Designing a minibinder against a DUF370 domain-containing protein

The target is a DUF370 domain-containing protein from Eubacteriales.

Target sequence: MYLYLGQSVVLPHREILAIFDLDNASWAYKTREFLERAEREGRSVWLTDDLPRSFILAGDGKSPPTVYLSSLSPSALVSRAERNSFE

Starting minibinder: QEIYFFPYGDYSEEVLEILIELLETFIEELEEEIKKDPENAERYLKQIKYIREILEKLKEELEEKRRENQ

In silico complex, binder last:
Amino acid sequence: MYLYLGQSVVLPHREILAIFDLDNASWAYKTREFLERAEREGRSVWLTDDLPRSFILAGDGKSPPTVYLSSLSPSALVSRAERNSFE
Amino acid sequence: QEIYFFPYGDYSEEVLEILIELLETFIEELEEEIKKDPENAERYLKQIKYIREILEKLKEELEEKRRENQ
């Protein structure tokens, strides 16, 4: 099973650790620091030019994860995976 | 507020710490949302319960990893 994150990026379901909602712009300072650190360390991948609606943590579970910033909501990402599970 | 957790695989201590901190932060956000939007408190509380169940498992795994590294 694969997850489409946007911008033609597709990851195996096993590589996805978590998907977090960003639609509530009042999220905590620690979340902002985490995203900024990932950017500084070159672990972030922007899949949108607009304000992202979600971030996706992906990796092998051993090293700090890659952070994908997507314009799709967490429910939209999961719905796309369910529709496209045969592809 | 939506979180989807995909608990596949054996996570390192560093990854477990990252996940725990983010999930604890999201609980704090949801608790603040209850104060701002009490009409939807049941929805937020359901999400908090889901996250706490995940956190319990992650914290147990983290403690096991730390003992293994002693």

All structures and binding outcomes here are computed predictions, and none has been measured.

Trial 1 applies S12->M + E14->A + L19->M + L22->V. In silico, affinity falls far below that of the starting design, and no reliable bound pose emerges. Originally, binder S12 hydrogen-bonds to target G61 and K62, E14 rests on target P64, and L22 lies against target F20, F34 and F55. A shorter valine may underfill that aromatic patch, but the four mutations cannot be judged separately.

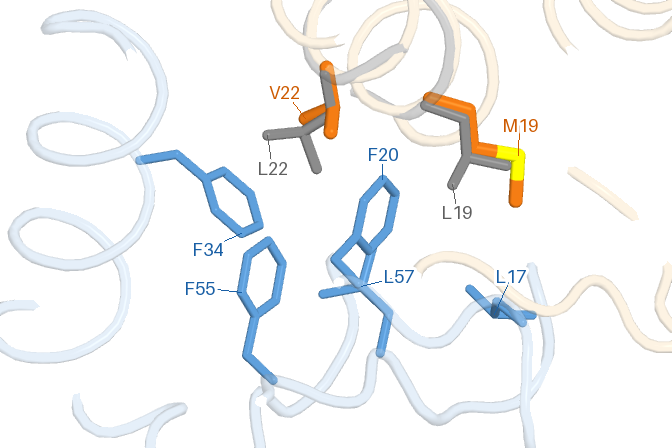
L22->V and L19->M, overlaid on the earlier pose near target F20, F34, F55 and L57, with old side chains gray, new ones orange and target residues blue. Only one of the repeated predictions is pictured each time, with dashes for its possible hydrogen bonds; the description keeps to bonds found in a majority of the models.

Trial 2 makes Y8->N + D10->N + L22->E. Versus the starting design, this variant is predicted to be the weaker binder. Binder N8 gains a hydrogen bond to the target's R14 backbone, but neutral N10 loses the salt bridge to target K62. Binder E22 gives up target F55 and sets a charge against F20 and F34, whose rings offer little to replace the water around a carboxylate. Either drawback could contribute.

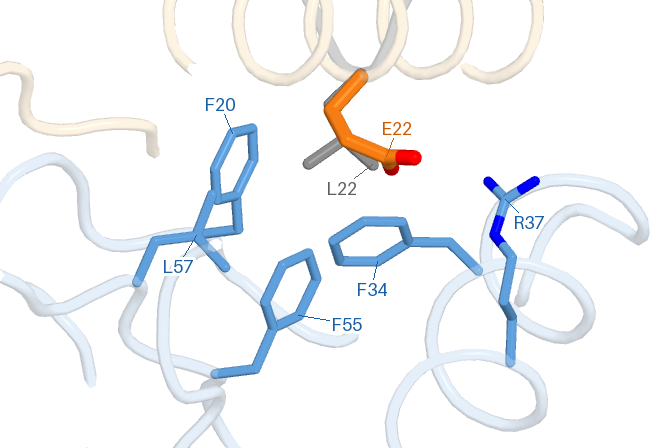
L22->E near target F20, F34, F55 and L57.

Trial 3 tests Y4->F. The variant is predicted to stick to the target about as well as the starting design. Both residues form a backbone hydrogen bond with target I19 and lie against P74, S75 and V78, so the tyrosine hydroxyl appears dispensable. The starting design stays in place.

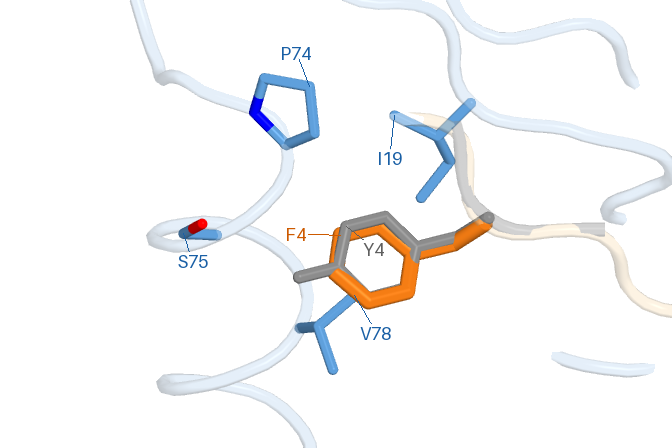
Y4->F beside target I19, P74, S75 and V78.

Trial 4 tests V15->Q. Modelled engagement of the target wanes sharply, leaving no dependable pose. Valine, in the binder's first helix, nestles against the target loop at G61 and K62. Glutamine is longer and polar, and probably cannot fit this close contact or satisfy its amide there.

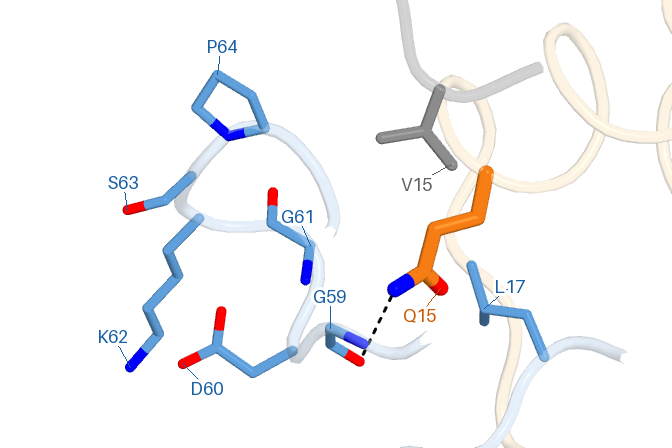
V15->Q beside the target segment from G59 to P64.

Trial 5 combines Q1->S + T25->I + E33->L. Computed affinity improves over the starting design. Binder residue 1 trades contact with target N24 for a backbone hydrogen bond to D21. Binder I25 settles against target K30, whose long hydrocarbon stem suits a nonpolar neighbor, while L33 loses a hydrogen bond to target N24. Binder E21 and E28 also gain salt bridges to target R37 and K30. The credit cannot be divided, and all three mutations carry forward.

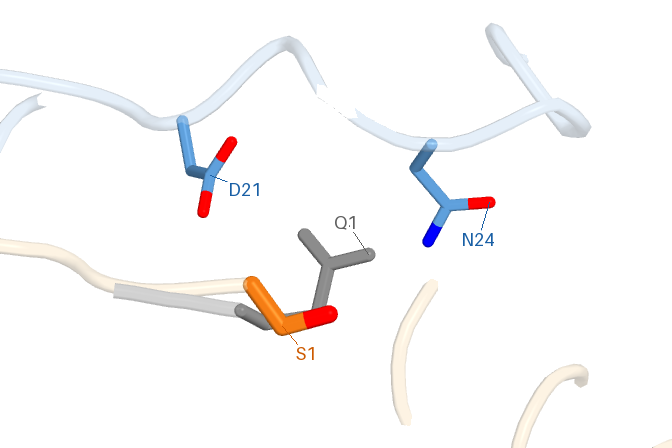
Q1->S near target D21 and N24.

Trial 6 tests Y8->K. Versus the best design so far, this variant is expected to be the stronger binder. Tyrosine lies on target R14 and hydrogen-bonds to the H13 backbone. Lysine instead bonds to the R14 backbone and reaches target L17 and D60. Its flexible stem can cover leucine, and its positive charge may suit the nearby aspartate, although no salt bridge appears. K8 is kept.

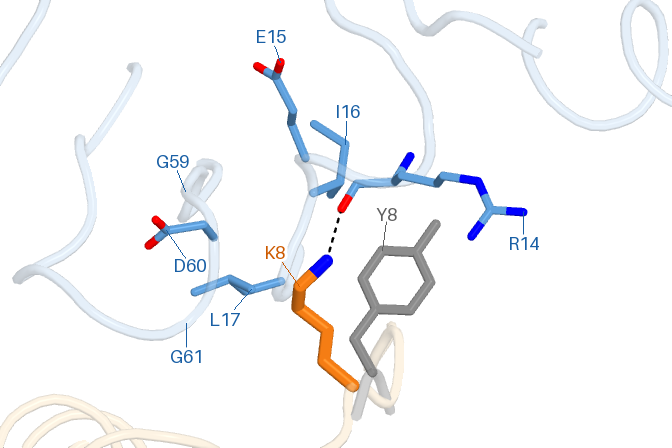
Y8->K among target R14, L17 and D60.

Trial 7 tests E2->R. The variant is expected to bind as well as the best design so far. Arginine removes a like-charge pairing with target D21 but loses the contacts with target P74 and S75. These effects may cancel, while the backbone hydrogen bonds to D21 survive. The design retains E2.

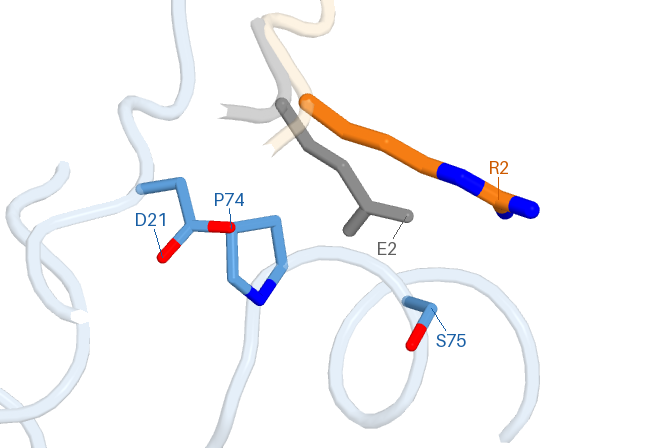
E2->R near target D21, P74 and S75.

Trial 8 makes F5->Q + F6->Y + E14->D + E29->N. Predicted engagement drops far below that of the best design so far. Binder F6 lies among target H13, I16, L17 and I19 and pairs its backbone with L17, whereas Y6 only grazes L17. Binder D14 loses target P64, Q5 remains peripheral, and N29 gains a hydrogen bond to target T31. A hydroxyl unwelcome in the largely nonpolar site around F6 is a plausible cause, though it is not tested alone.

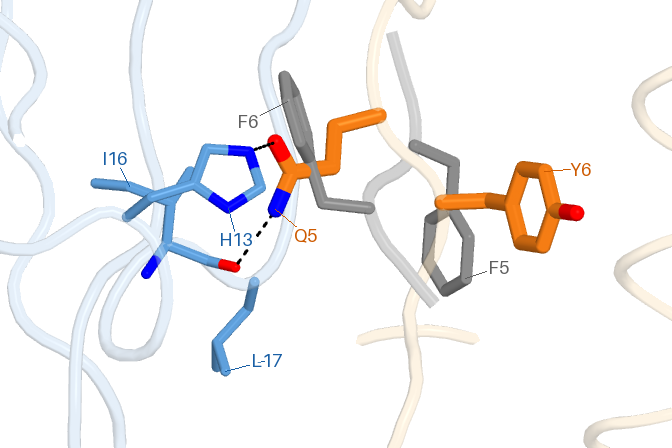
F6->Y and F5->Q near target H13, I16 and L17, with the old binder overlaid on the new pose.

Trial 9 applies E2->W + E21->D + E28->D. In silico, affinity is on par with the best design so far, which stands. Tryptophan keeps the backbone pairing with target D21 and spreads over D21, N24 and A25. The shorter aspartates lose the salt bridges to target R37 and K30. Either those bridges contribute little or the tryptophan compensates.

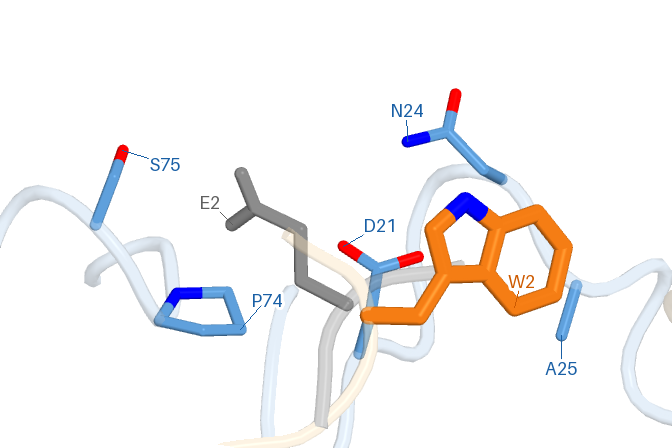
E2->W among target D21, N24, A25, P74 and S75.

Trial 10 combines Y4->F + G9->P + E21->M + L23->F. The variant is predicted to bind more strongly than the best design so far. Binder M21 exchanges the salt bridge to target R37 for nonpolar contact with F34, and F23 presents a ring to target F20, which leucine also touched. Binder P9 has no lasting target contact but may stiffen its loop. Y4->F made little difference alone in trial 3, suggesting that the gain involves the other mutations. All four are adopted.

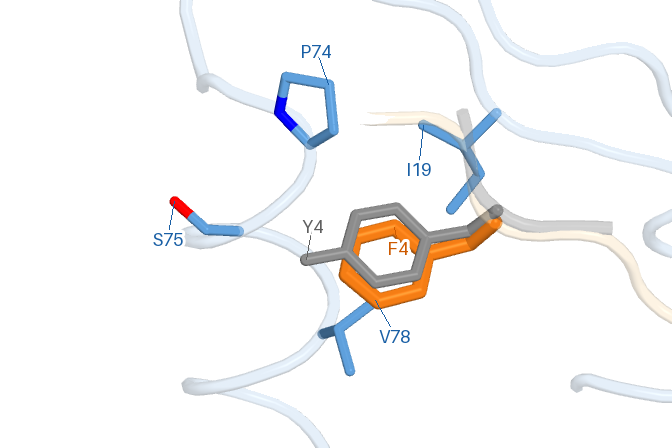
Y4->F against target I19, P74, S75 and V78.

Trial 11 tests F26->N. In the model, the variant holds the target as well as the best design so far. Phenylalanine contacts target F20, D21 and F55, while asparagine merely brushes F20. The contacts do not explain why losing so much surface costs so little. F26 stays, though its ring appears optional.

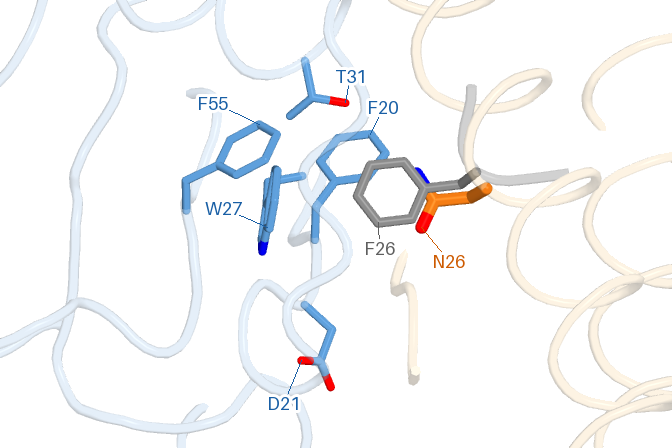
F26->N near target F20, D21 and F55.

Trial 12 tests E28->N. Predicted engagement persists essentially unchanged, and E28 is retained. Neutral asparagine loses the salt bridge to target K30 and finds no steady partner. Together with trial 9, this suggests that the bridge adds little, as is common when water competes for both charges.

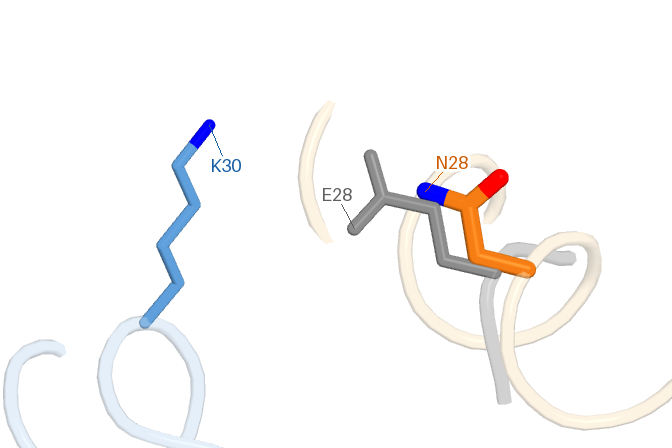
E28->N near target K30.

Trial 13 makes I3->T + F5->L + E28->K + E29->P. Computed affinity declines relative to the best design so far. Binder T3 still touches target F20, L5 remains marginal, and K28 loses the bridge to target K30. Binder P29 meets target W27, but proline lacks the amide hydrogen that a helix needs. Binder E2 also loses its backbone pairing with target D21. A disturbed helix or a loosened strand could each be responsible.

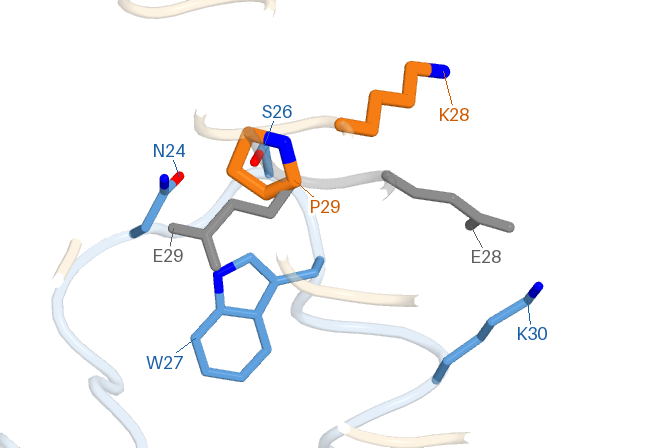
E29->P and E28->K near target N24, S26, W27 and K30.

Trial 14 applies E2->Y + L19->V + M21->G + E29->D. Versus the best design so far, this is predicted to be the weaker binder. Binder Y2 keeps the backbone pairing with target D21 but leaves P74, while V19 and D29 only skim the target. Glycine at binder position 21 removes the contact with target F34 and tends to destabilize helices. Since position 2 has tolerated other large residues, M21->G is the likelier cause, though this is not isolated.

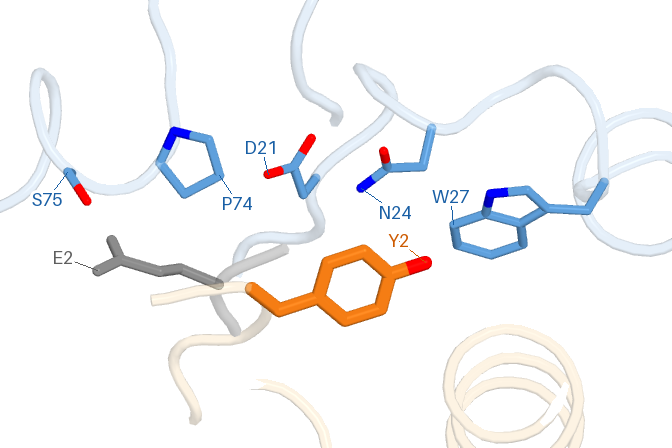
E2->Y near target D21, P74 and S75.

Trial 15 combines I3->A + Y11->L + I34->V + E60->K. The variant is predicted to stick better than the best design so far. Binder L11 sits against target G61, which tyrosine scarcely reached. Binder A3 still meets target F20, and F23 gains contact with target A18, perhaps using the room that alanine frees. Binder V34 and K60 make no steady contact with the target, so any effect is presumably indirect. The four carry forward together, with no individual credit.

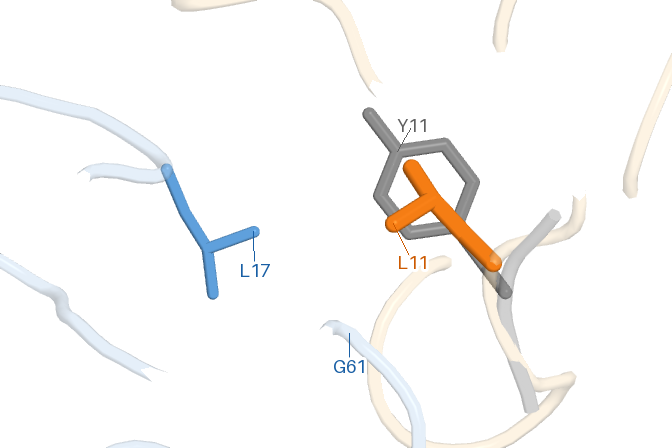
Y11->L beside target L17 and G61.

Trial 16 makes F5->I + F23->Y + L33->M. Modelled engagement wanes greatly relative to the best design so far. Binder residues 5 and 33 hardly touch the target before or after. Binder F23 lies on target A18 and F20, whereas Y23 keeps only F20. Burying a hydroxyl there may be costly, but this small change in contacts does not fully explain the large drop.

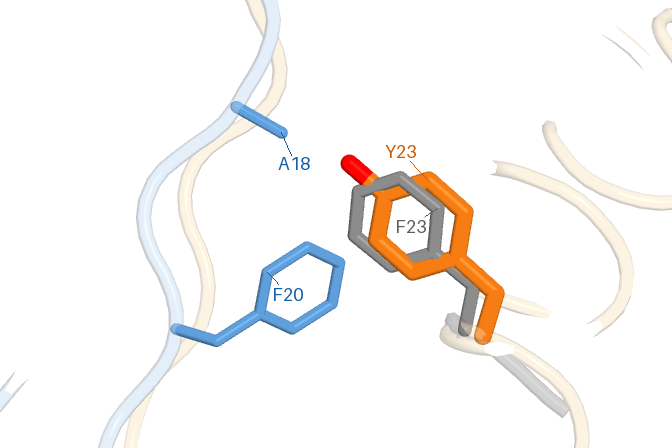
F23->Y beside target A18 and F20.

Trial 17 applies F26->N + I27->V + K57->A. In silico, affinity matches that of the best design so far, which is retained. Binder N26 gives up target F20, D21 and W27, and positions 27 and 57 have no steady target contact in either form. As in trial 11, the ring at position 26 seems expendable.

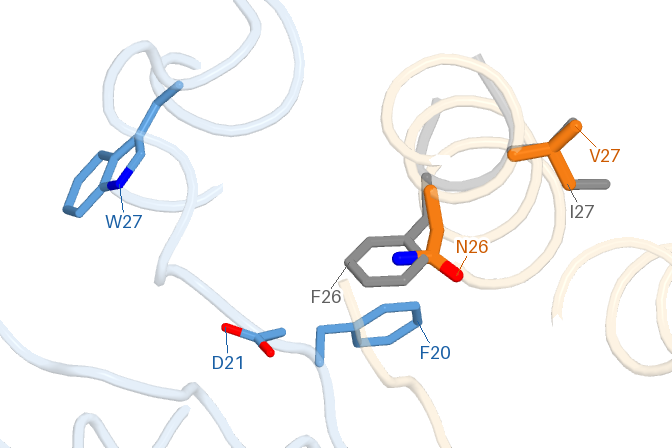
F26->N and I27->V near target F20, D21 and W27.

The best design overall comes from trial 15 and includes the mutations from trials 5, 6 and 10. It has a confidently modelled interface and is predicted to bind far better than the starting design.

Final sequence: SEAFFFPKPDLSEEVLEILIMLFEIFIEELEELVKKDPENAERYLKQIKYIREILEKLKKELEEKRRENQ

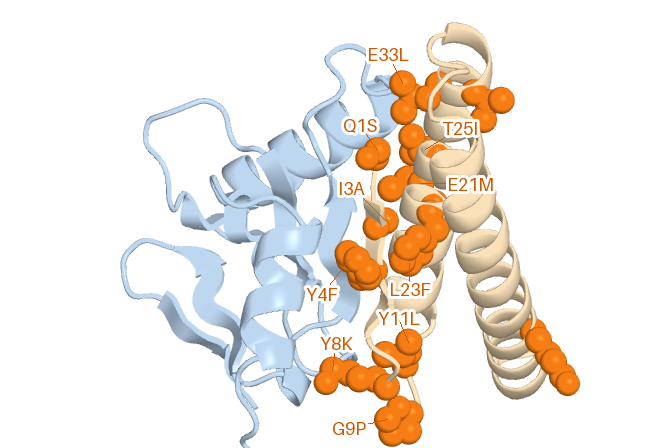
The final complex, with the target pale blue, the binder pale orange and side chains that differ from the start shown as orange spheres.

The predictions favor a binder strand whose residues 2, 4 and 6 pair through their backbones with target D21, I19 and L17. Position 2 tolerates varied side chains, position 4 accepts either phenylalanine or tyrosine, and position 6 appears to need phenylalanine. In the following loop, lysine is preferred over tyrosine at position 8. Binder D10, L11 and S12 grip target G61 and K62, helped by compact, nonpolar V15.

Along the helix, the predictions favor nonpolar I18, M21, L22 and F23 over the target surface formed by A18, F20, F34 and F55. The binder's F26 ring and E28 salt bridge matter little. The clearest mutation to avoid is glutamine at position 15. With less certainty, because they were tested only in combination, the predictions also disfavor tyrosine at 6 or 23, a smaller or charged residue at 22, loss of the charge at 10, and glycine or proline within the binding helix.